Shaping a nanobody against leucine carboxyl methyltransferase 1

Our target is a eukaryotic leucine carboxyl methyltransferase 1, possibly just one domain of it: MLQKKIKNSTSKPCNKVQTTTYEAASSKYSAVLKGYYNDPFLKYFVQKVESRSPLINRGYYSRVVALRQYIDLFFKSLDNAELIQLVNIGAGLDTIFFWTSERYKNVNYYELDFHELLIEKTDIINNAEELKKFLKYEETNINDKKKPKGLIDCTNYKMLPFNLNECGSIEQKLIDHNFDFSLPTLFLCECVLIYLEIQSSDILINILSDIMKNTSCIIVYEQVSRCVYIYIRGI

Our starting binder is this nanobody: QVQLVESGGGLVQSGDSLRLSCTASGRLFSFPYMGWYRQAPGKRRELVADITIFGKTNYADSVKGRFTISRDNTKDTVYLQMNSLKPEDTAVYYCNAKDLLDQEDYWGKGTQVTVSS

Backbone model:
Amino acid sequence: MLQKKIKNSTSKPCNKVQTTTYEAASSKYSAVLKGYYNDPFLKYFVQKVESRSPLINRGYYSRVVALRQYIDLFFKSLDNAELIQLVNIGAGLDTIFFWTSERYKNVNYYELDFHELLIEKTDIINNAEELKKFLKYEETNINDKKKPKGLIDCTNYKMLPFNLNECGSIEQKLIDHNFDFSLPTLFLCECVLIYLEIQSSDILINILSDIMKNTSCIIVYEQVSRCVYIYIRGI
Amino acid sequence: QVQLVESGGGLVQSGDSLRLSCTASGRLFSFPYMGWYRQAPGKRRELVADITIFGKTNYADSVKGRFTISRDNTKDTVYLQMNSLKPEDTAVYYCNAKDLLDQEDYWGKGTQVTVSS
Repeated sequence: MLQKKIKNSTSKPCNKVQTTTYEAASSKYSAVLKGYYNDPFLKYFVQKVESRSPLINRGYYSRVVALRQYIDLFFKSLDNAELIQLVNIGAGLDTIFFWTSERYKNVNYYELDFHELLIEKTDIINNAEELKKFLKYEETNINDKKKPKGLIDCTNYKMLPFNLNECGSIEQKLIDHNFDFSLPTLFLCECVLIYLEIQSSDILINILSDIMKNTSCIIVYEQVSRCVYIYIRGI
Repeated sequence: QVQLVESGGGLVQSGDSLRLSCTASGRLFSFPYMGWYRQAPGKRRELVADITIFGKTNYADSVKGRFTISRDNTKDTVYLQMNSLKPEDTAVYYCNAKDLLDQEDYWGKGTQVTVSS
């Protein structure tokens, strides 16, 4: 199997310094409120509504639209697949699961992130009926009036606590949660790799490239000028 | 800026094969679509084949079974293997790449393919 090296897309942060998970969610919501794109779920993940400049709004709009277009292209390229896996690495408080679930029904969705962030995201989802309705549980959960304890672990949506800087056990983490390395899989890294230690990000990308056995792609989006990385596996 | 450079055209006999290639440069990320169009004298430019970055192919009916498109994303290169060539395949062949984000099409200068009987 051929492994594509990441093309050198980098300058370091272009004209944007750095966004935290909360800053990213707030900036995306500013773009939604200004009409750049539609996201009816994002309001639940924003603590403070703040308007951003047109430059920032266009930047986050471009980021969201790019990921959505590549996700759609992946599904269009695999229109006969019975089941597709999406793995969002360092998703933060993004809403891609909900957007994907409205569009595609044959998807198992995984989020890998630091434990405390996943706990917060789980709490937000379980306390909003418009989000909670997307979760598909097995029958044994019917009598539990409370949301699932700890992290979301549904048929269609699993949250996997993982220290992205310590990526050596990622294969076993995926195995333990019913991930199937023979299914078509899209890995998403939205502006996360630049915040990892350099050695950790290279190791993560190499491991993911080595473990998949079917059509797979890693999409790394870093919005520094116009840089998008794509790994293709399975040819 | 973005350049698409075709190669591999030429004059061949009916029944022969040719392989076209096109390399993209001047851009830091891969195109979602790359493909080939052709234009014979006095005719409209028509799609021959395209291929997504994930390997999904699409062919014009007139070339199905004879032509094969492929791409190497590590080299930003798309190929068109043209087998069982016919005089009707005579045209200038243009490389095309599409960027879904900005909805811009990029075109090569074209390479002539001539099939004599």

The site we will follow combines a helical stretch of the target, from S62 to S77, with strand residues such as L186, C217, I219, I230 and I232. It offers many hydrophobic side chains, among them Y70, L73 and F74, alongside polar ones like Q69 and K76. Numbering runs sequentially along each chain and follows no antibody scheme.

All the structures and binding effects here are computed, and none has been tested at the bench. Each round is compared with the baseline, the best design so far. We begin with the starting nanobody, which cannot be placed reliably on the target.

1. In comparison to the baseline, the binder carrying T52Q and F54L shows a predicted loss of affinity. Both mutations sit in CDR2, where one lengthens a polar side chain and the other trades an aromatic ring for a branched chain. Neither design has a dependable pose, so we have no contacts to explain the loss. We keep the starting sequence.

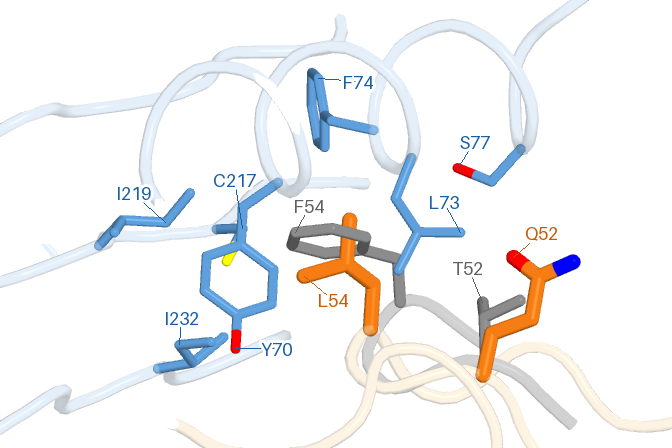
Binder mutations T52Q and F54L near target Y70, L73 and F74, with old side chains gray, new ones orange and target residues blue. Only one of the repeated predictions is pictured each time, with dashes for its possible hydrogen bonds; a bond that most other predictions lack is treated as absent in the text.

2. The variant with P32S and F54A is expected to bind the target worse. Serine should loosen CDR1 where proline restrains it, and alanine strips a ring from CDR2. Either could matter, but the placement is still uncertain, and we carry neither forward.

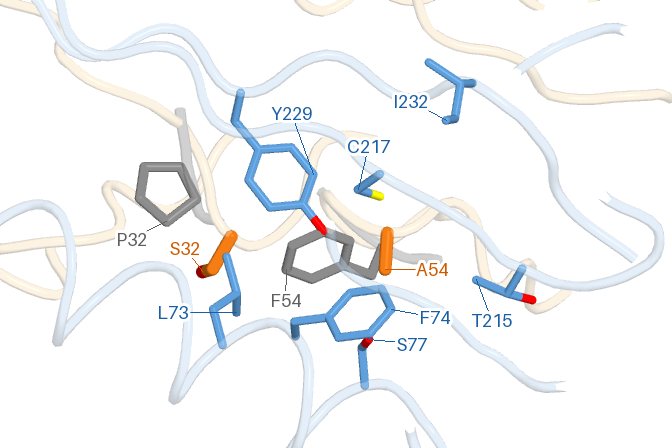
Binder mutations P32S and F54A, with target residues including L73, F74, C217 and I232.

3. Relative to the baseline, T52Q with K56L makes the nanobody a better predicted binder. Now we have a pose to read. In CDR2, Q52 hydrogen-bonds to the backbone of target L73, and L56 rests against target K76. Glutamine plausibly supplies reach, while leucine can lie along the hydrocarbon part of a lysine without repelling its charge. This round cannot divide the credit, and both mutations enter the baseline.

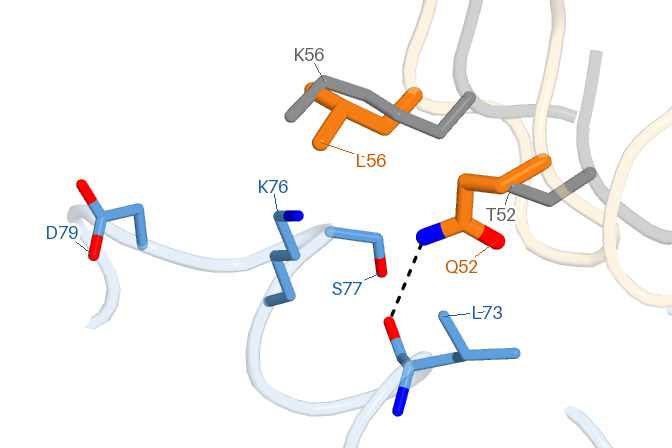
Binder mutations T52Q and K56L beside target L73, K76, S77 and D79.

4. The P32N mutation compromises modeled affinity. In the baseline, this CDR1 proline sits against target Y70, and with asparagine the binder has no clear placement. Proline rings pair well with aromatic rings and also stiffen loops, so a flexible, polar replacement may give up both benefits. P32 stays.

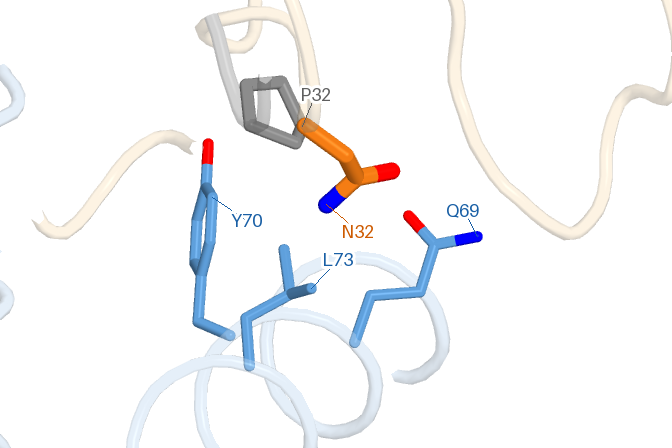
Binder mutation P32N with target Q69, Y70 and L73.

5. Here's what F54L and L56R do to this binder: they lower predicted affinity sharply. Beforehand, F54 nestles among target Y70, L73, F74, C217, I219 and I232, a hydrophobic pocket between helix and strands, while L56 meets K76. Afterward, there is no trustworthy pose. Leucine may underfill the pocket, and arginine may repel K76, though we cannot separate the two here. We drop both.

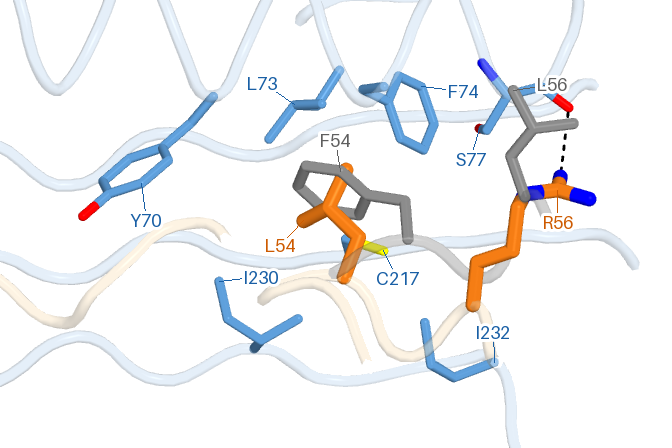
Binder mutations F54L and L56R, with target residues including Y70, L73, F74 and S77.

6. Against the baseline, F29I with L56I is predicted to leave the nanobody a poorer binder. F29, in CDR1, leans on target I230 in the baseline, and L56 leans on K76. The variant cannot be positioned with confidence. Both replacements are hydrophobic, which suggests that shape matters in at least one of these places. The baseline stands.

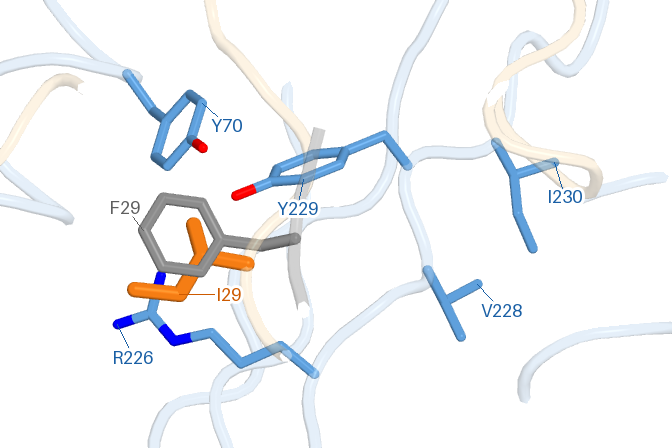
Binder mutation F29I, with target residues including Y70, V228 and I230.

7. Compared with the baseline, the binder carrying F29Y and P32V shows a loss of computed affinity. The original CDR1 residues touch target I230 and Y70 respectively, whereas the variant finds no settled position. The added hydroxyl may be awkward on a nonpolar surface, or the loop may miss its proline. We keep neither change.

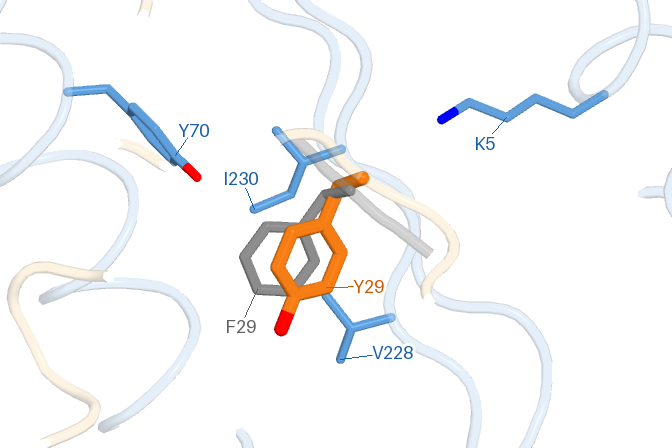
Binder mutation F29Y, overlaid on the earlier design's pose, with target K5, Y70, V228 and I230.

8. The variant with S30A and L100V is expected to bind the target better. In CDR1, position 30 hydrogen-bonds to target Y70 through its own backbone, so the bond survives removal of the serine hydroxyl. In CDR3, L100 lies against target Q69, while the shorter V100 meets A66 and Y70. That less polar patch may suit a compact hydrophobic side chain, but neither mutation is tried alone. Both join the baseline.

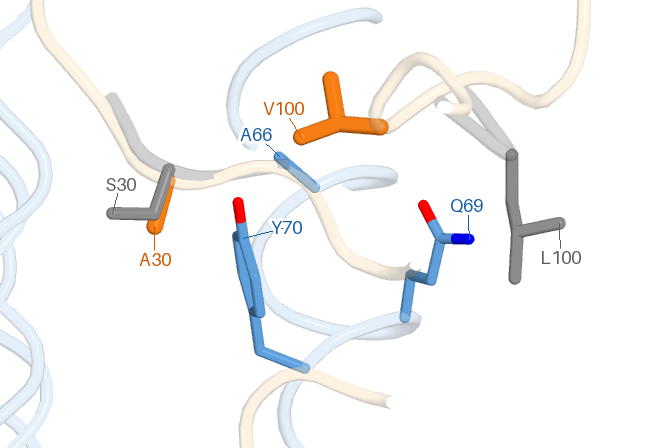
Binder mutations S30A and L100V, with the old binder overlaid on the new pose, near target A66, Q69 and Y70.

9. Relative to the baseline, F29L with F54I makes the nanobody a far poorer binder in the prediction. Before the change, F29 covers target V228 and I230, and F54 occupies its pocket. After it, the pose is unresolved. Two broad aromatic rings have become smaller aliphatic groups, so hydrophobicity alone seems insufficient at one or both positions. We retain the phenylalanines.

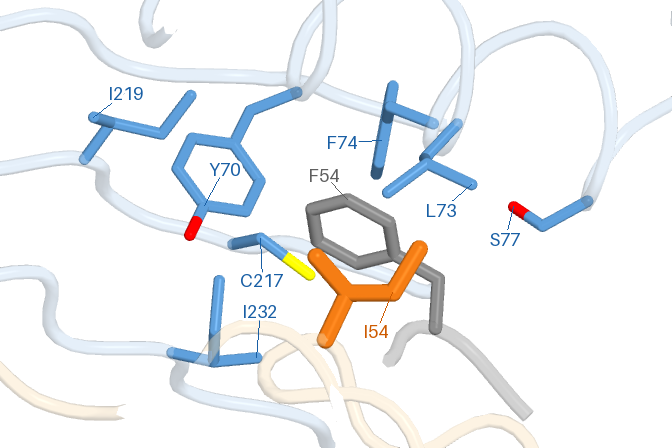
Binder mutation F54I, with target residues including Y70, F74, C217 and I232.

10. Together, the A30K and F54Y mutations severely compromise predicted affinity. The baseline has the A30 backbone bond to target Y70 and the F54 ring in the pocket, but the variant has no credible placement. Tyrosine could push a hydroxyl into nonpolar surroundings, while lysine adds bulk and charge beside a backbone contact. Either might be responsible, and both are set aside.

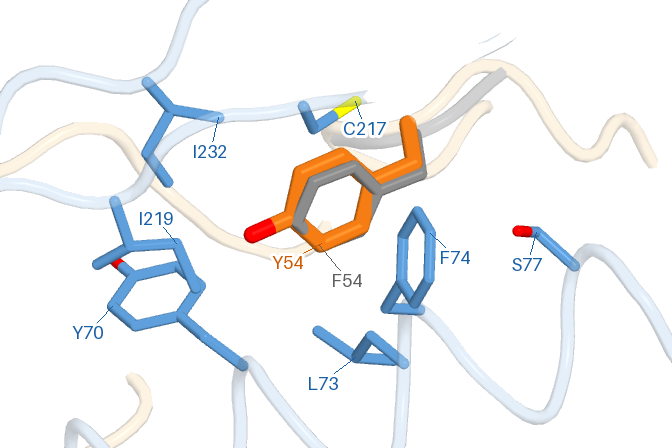
Binder mutation F54Y, overlaid on the earlier design's pose, with target residues including Y70, L73, F74 and I219.

11. Here's what F54R and L56W do: they greatly lower modeled affinity. The baseline's contacts with the pocket and target K76 give way to an uncertain pose. Burying arginine's charge in a hydrophobic pocket is likely to be costly, and tryptophan may be too bulky at 56. The baseline is unchanged.

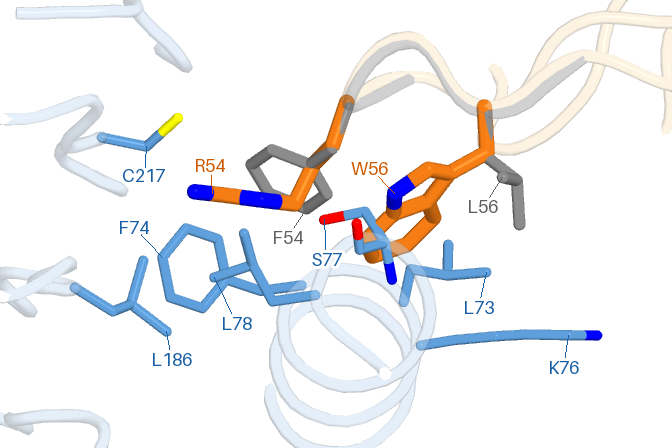
Binder mutations F54R and L56W, overlaid on the earlier design's pose, with target residues including L73, F74, K76 and L186.

12. Against the baseline, L56K is predicted to leave us with a poorer binder. Where leucine sits snugly against target K76, the restored lysine only grazes K76 and D79. Over in CDR3, V100 also loses its hold on target A66 and Y70. This single reversal shows that leucine contributes in its own right, perhaps through nonpolar packing that helps seat the whole binder. L56 stays.

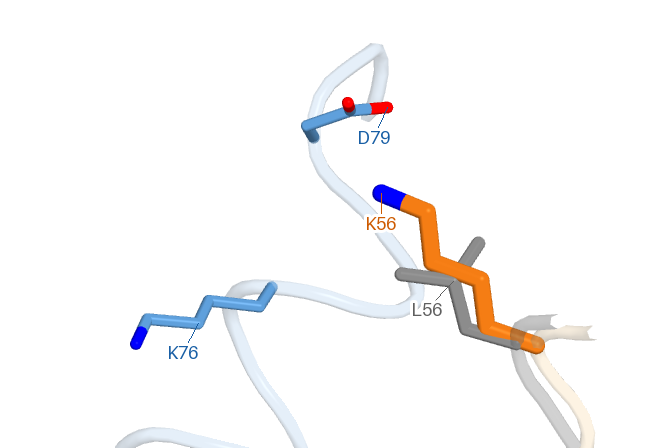
Binder mutation L56K with target K76 and D79.

13. In comparison to the baseline, the binder carrying D99N shows a large gain in predicted affinity. D99, in CDR3, only brushes target Q69, and N99 makes no consistent contact with the target, so direct contacts do not explain the gain. Asparagine removes a negative charge while keeping nearly the same size. That might ease the cost of shedding water near the interface, or alter the loop's shape. N99 goes into the baseline.

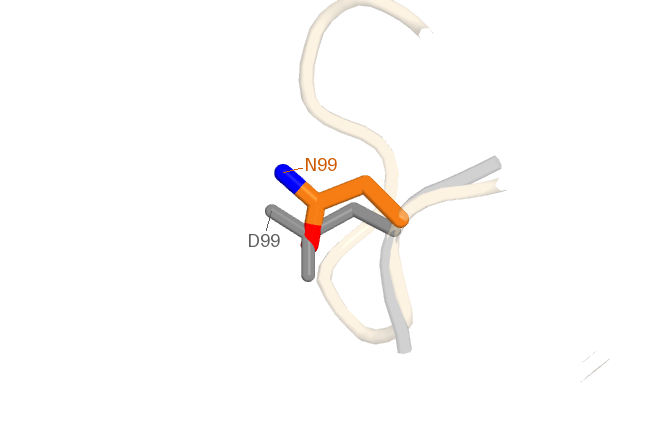
Binder mutation D99N, with no target residue close enough to be drawn.

14. The L56H variant is expected to bind the target much worse. Leucine now rests against both K76 and S77 of the target, whereas histidine keeps no lasting contact. Binder L101 picks up target Y61, evidently without making up the difference. As with lysine, a more polar side chain seems unable to reproduce leucine's packing, so we keep L56.

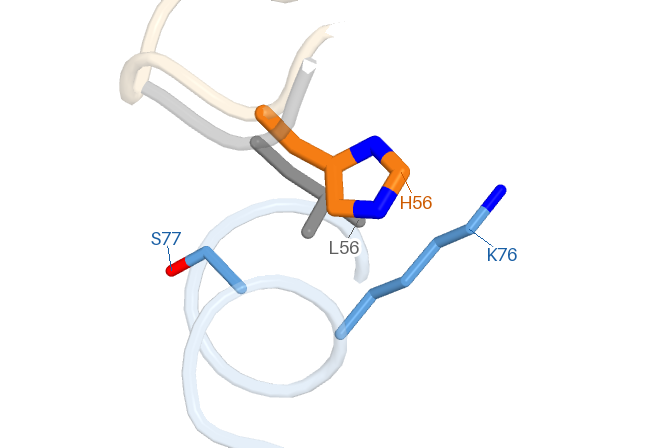
Binder mutation L56H with target K76 and S77.

15. Relative to the baseline, F54L makes the nanobody a far poorer predicted binder. F54 is surrounded by target Y70, L73, F74, L186, C217 and I232, and with leucine the binder can no longer be placed reliably. Because this mutation comes alone, we can assign the loss to position 54. The pocket probably needs the size and flat face of phenylalanine, which we retain.

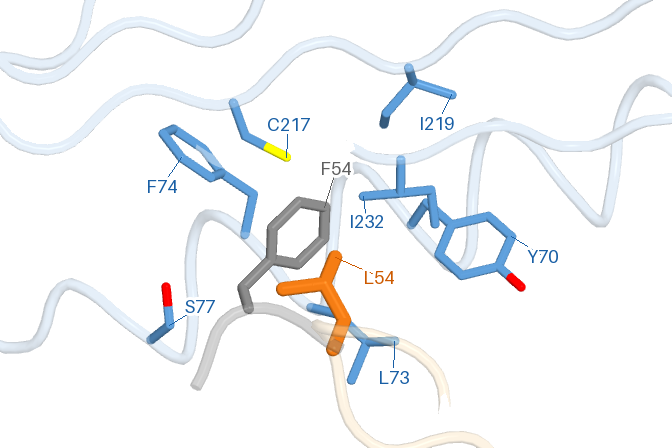
Binder mutation F54L, with target residues including Y70, L73, F74, C217 and I232.

The best design overall comes from round 13 and carries S30A, T52Q, K56L, D99N and L100V. It has a confidently modeled interface and is predicted to bind far better than the start. Here is its sequence: QVQLVESGGGLVQSGDSLRLSCTASGRLFAFPYMGWYRQAPGKRRELVADIQIFGLTNYADSVKGRFTISRDNTKDTVYLQMNSLKPEDTAVYYCNAKNVLDQEDYWGKGTQVTVSS

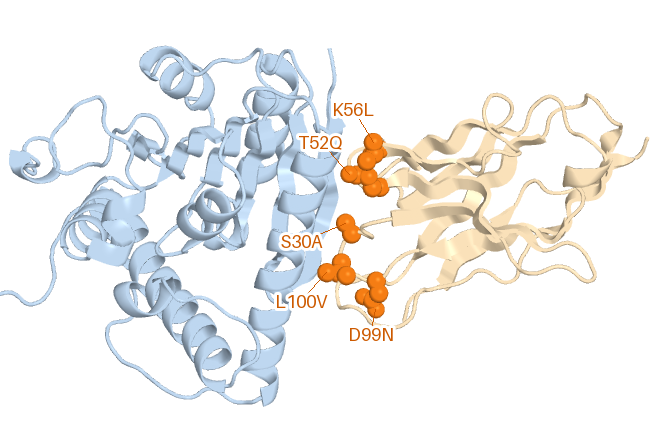
The whole final complex, with the target pale blue, the binder pale orange and side chains that differ from the start as orange spheres.

So what does this target want? The predictions favor a largely hydrophobic interface anchored by CDR2, with phenylalanine at 54 in the pocket and leucine at 56 against target K76 and S77. Binder P32, Y33, Q52 and I53 gather around target L73, with the glutamine bonding to its backbone. In CDR1, a small A30 holds its backbone bond to target Y70, and F29 now lies against target S62, A66 and Y221. In CDR3, the favored design has neutral asparagine at 99, compact V100 on target A66 and Y70, and L101 on target S62 and V65.

Single mutations support the choices at 32, 54, 56 and 99, while those at 29, 30, 52 and 100 rest on paired changes. On these predictions, avoid replacing F54, even with another hydrophobic residue, and avoid lysine or histidine at 56, the loss of proline at 32, and a return to aspartate at 99.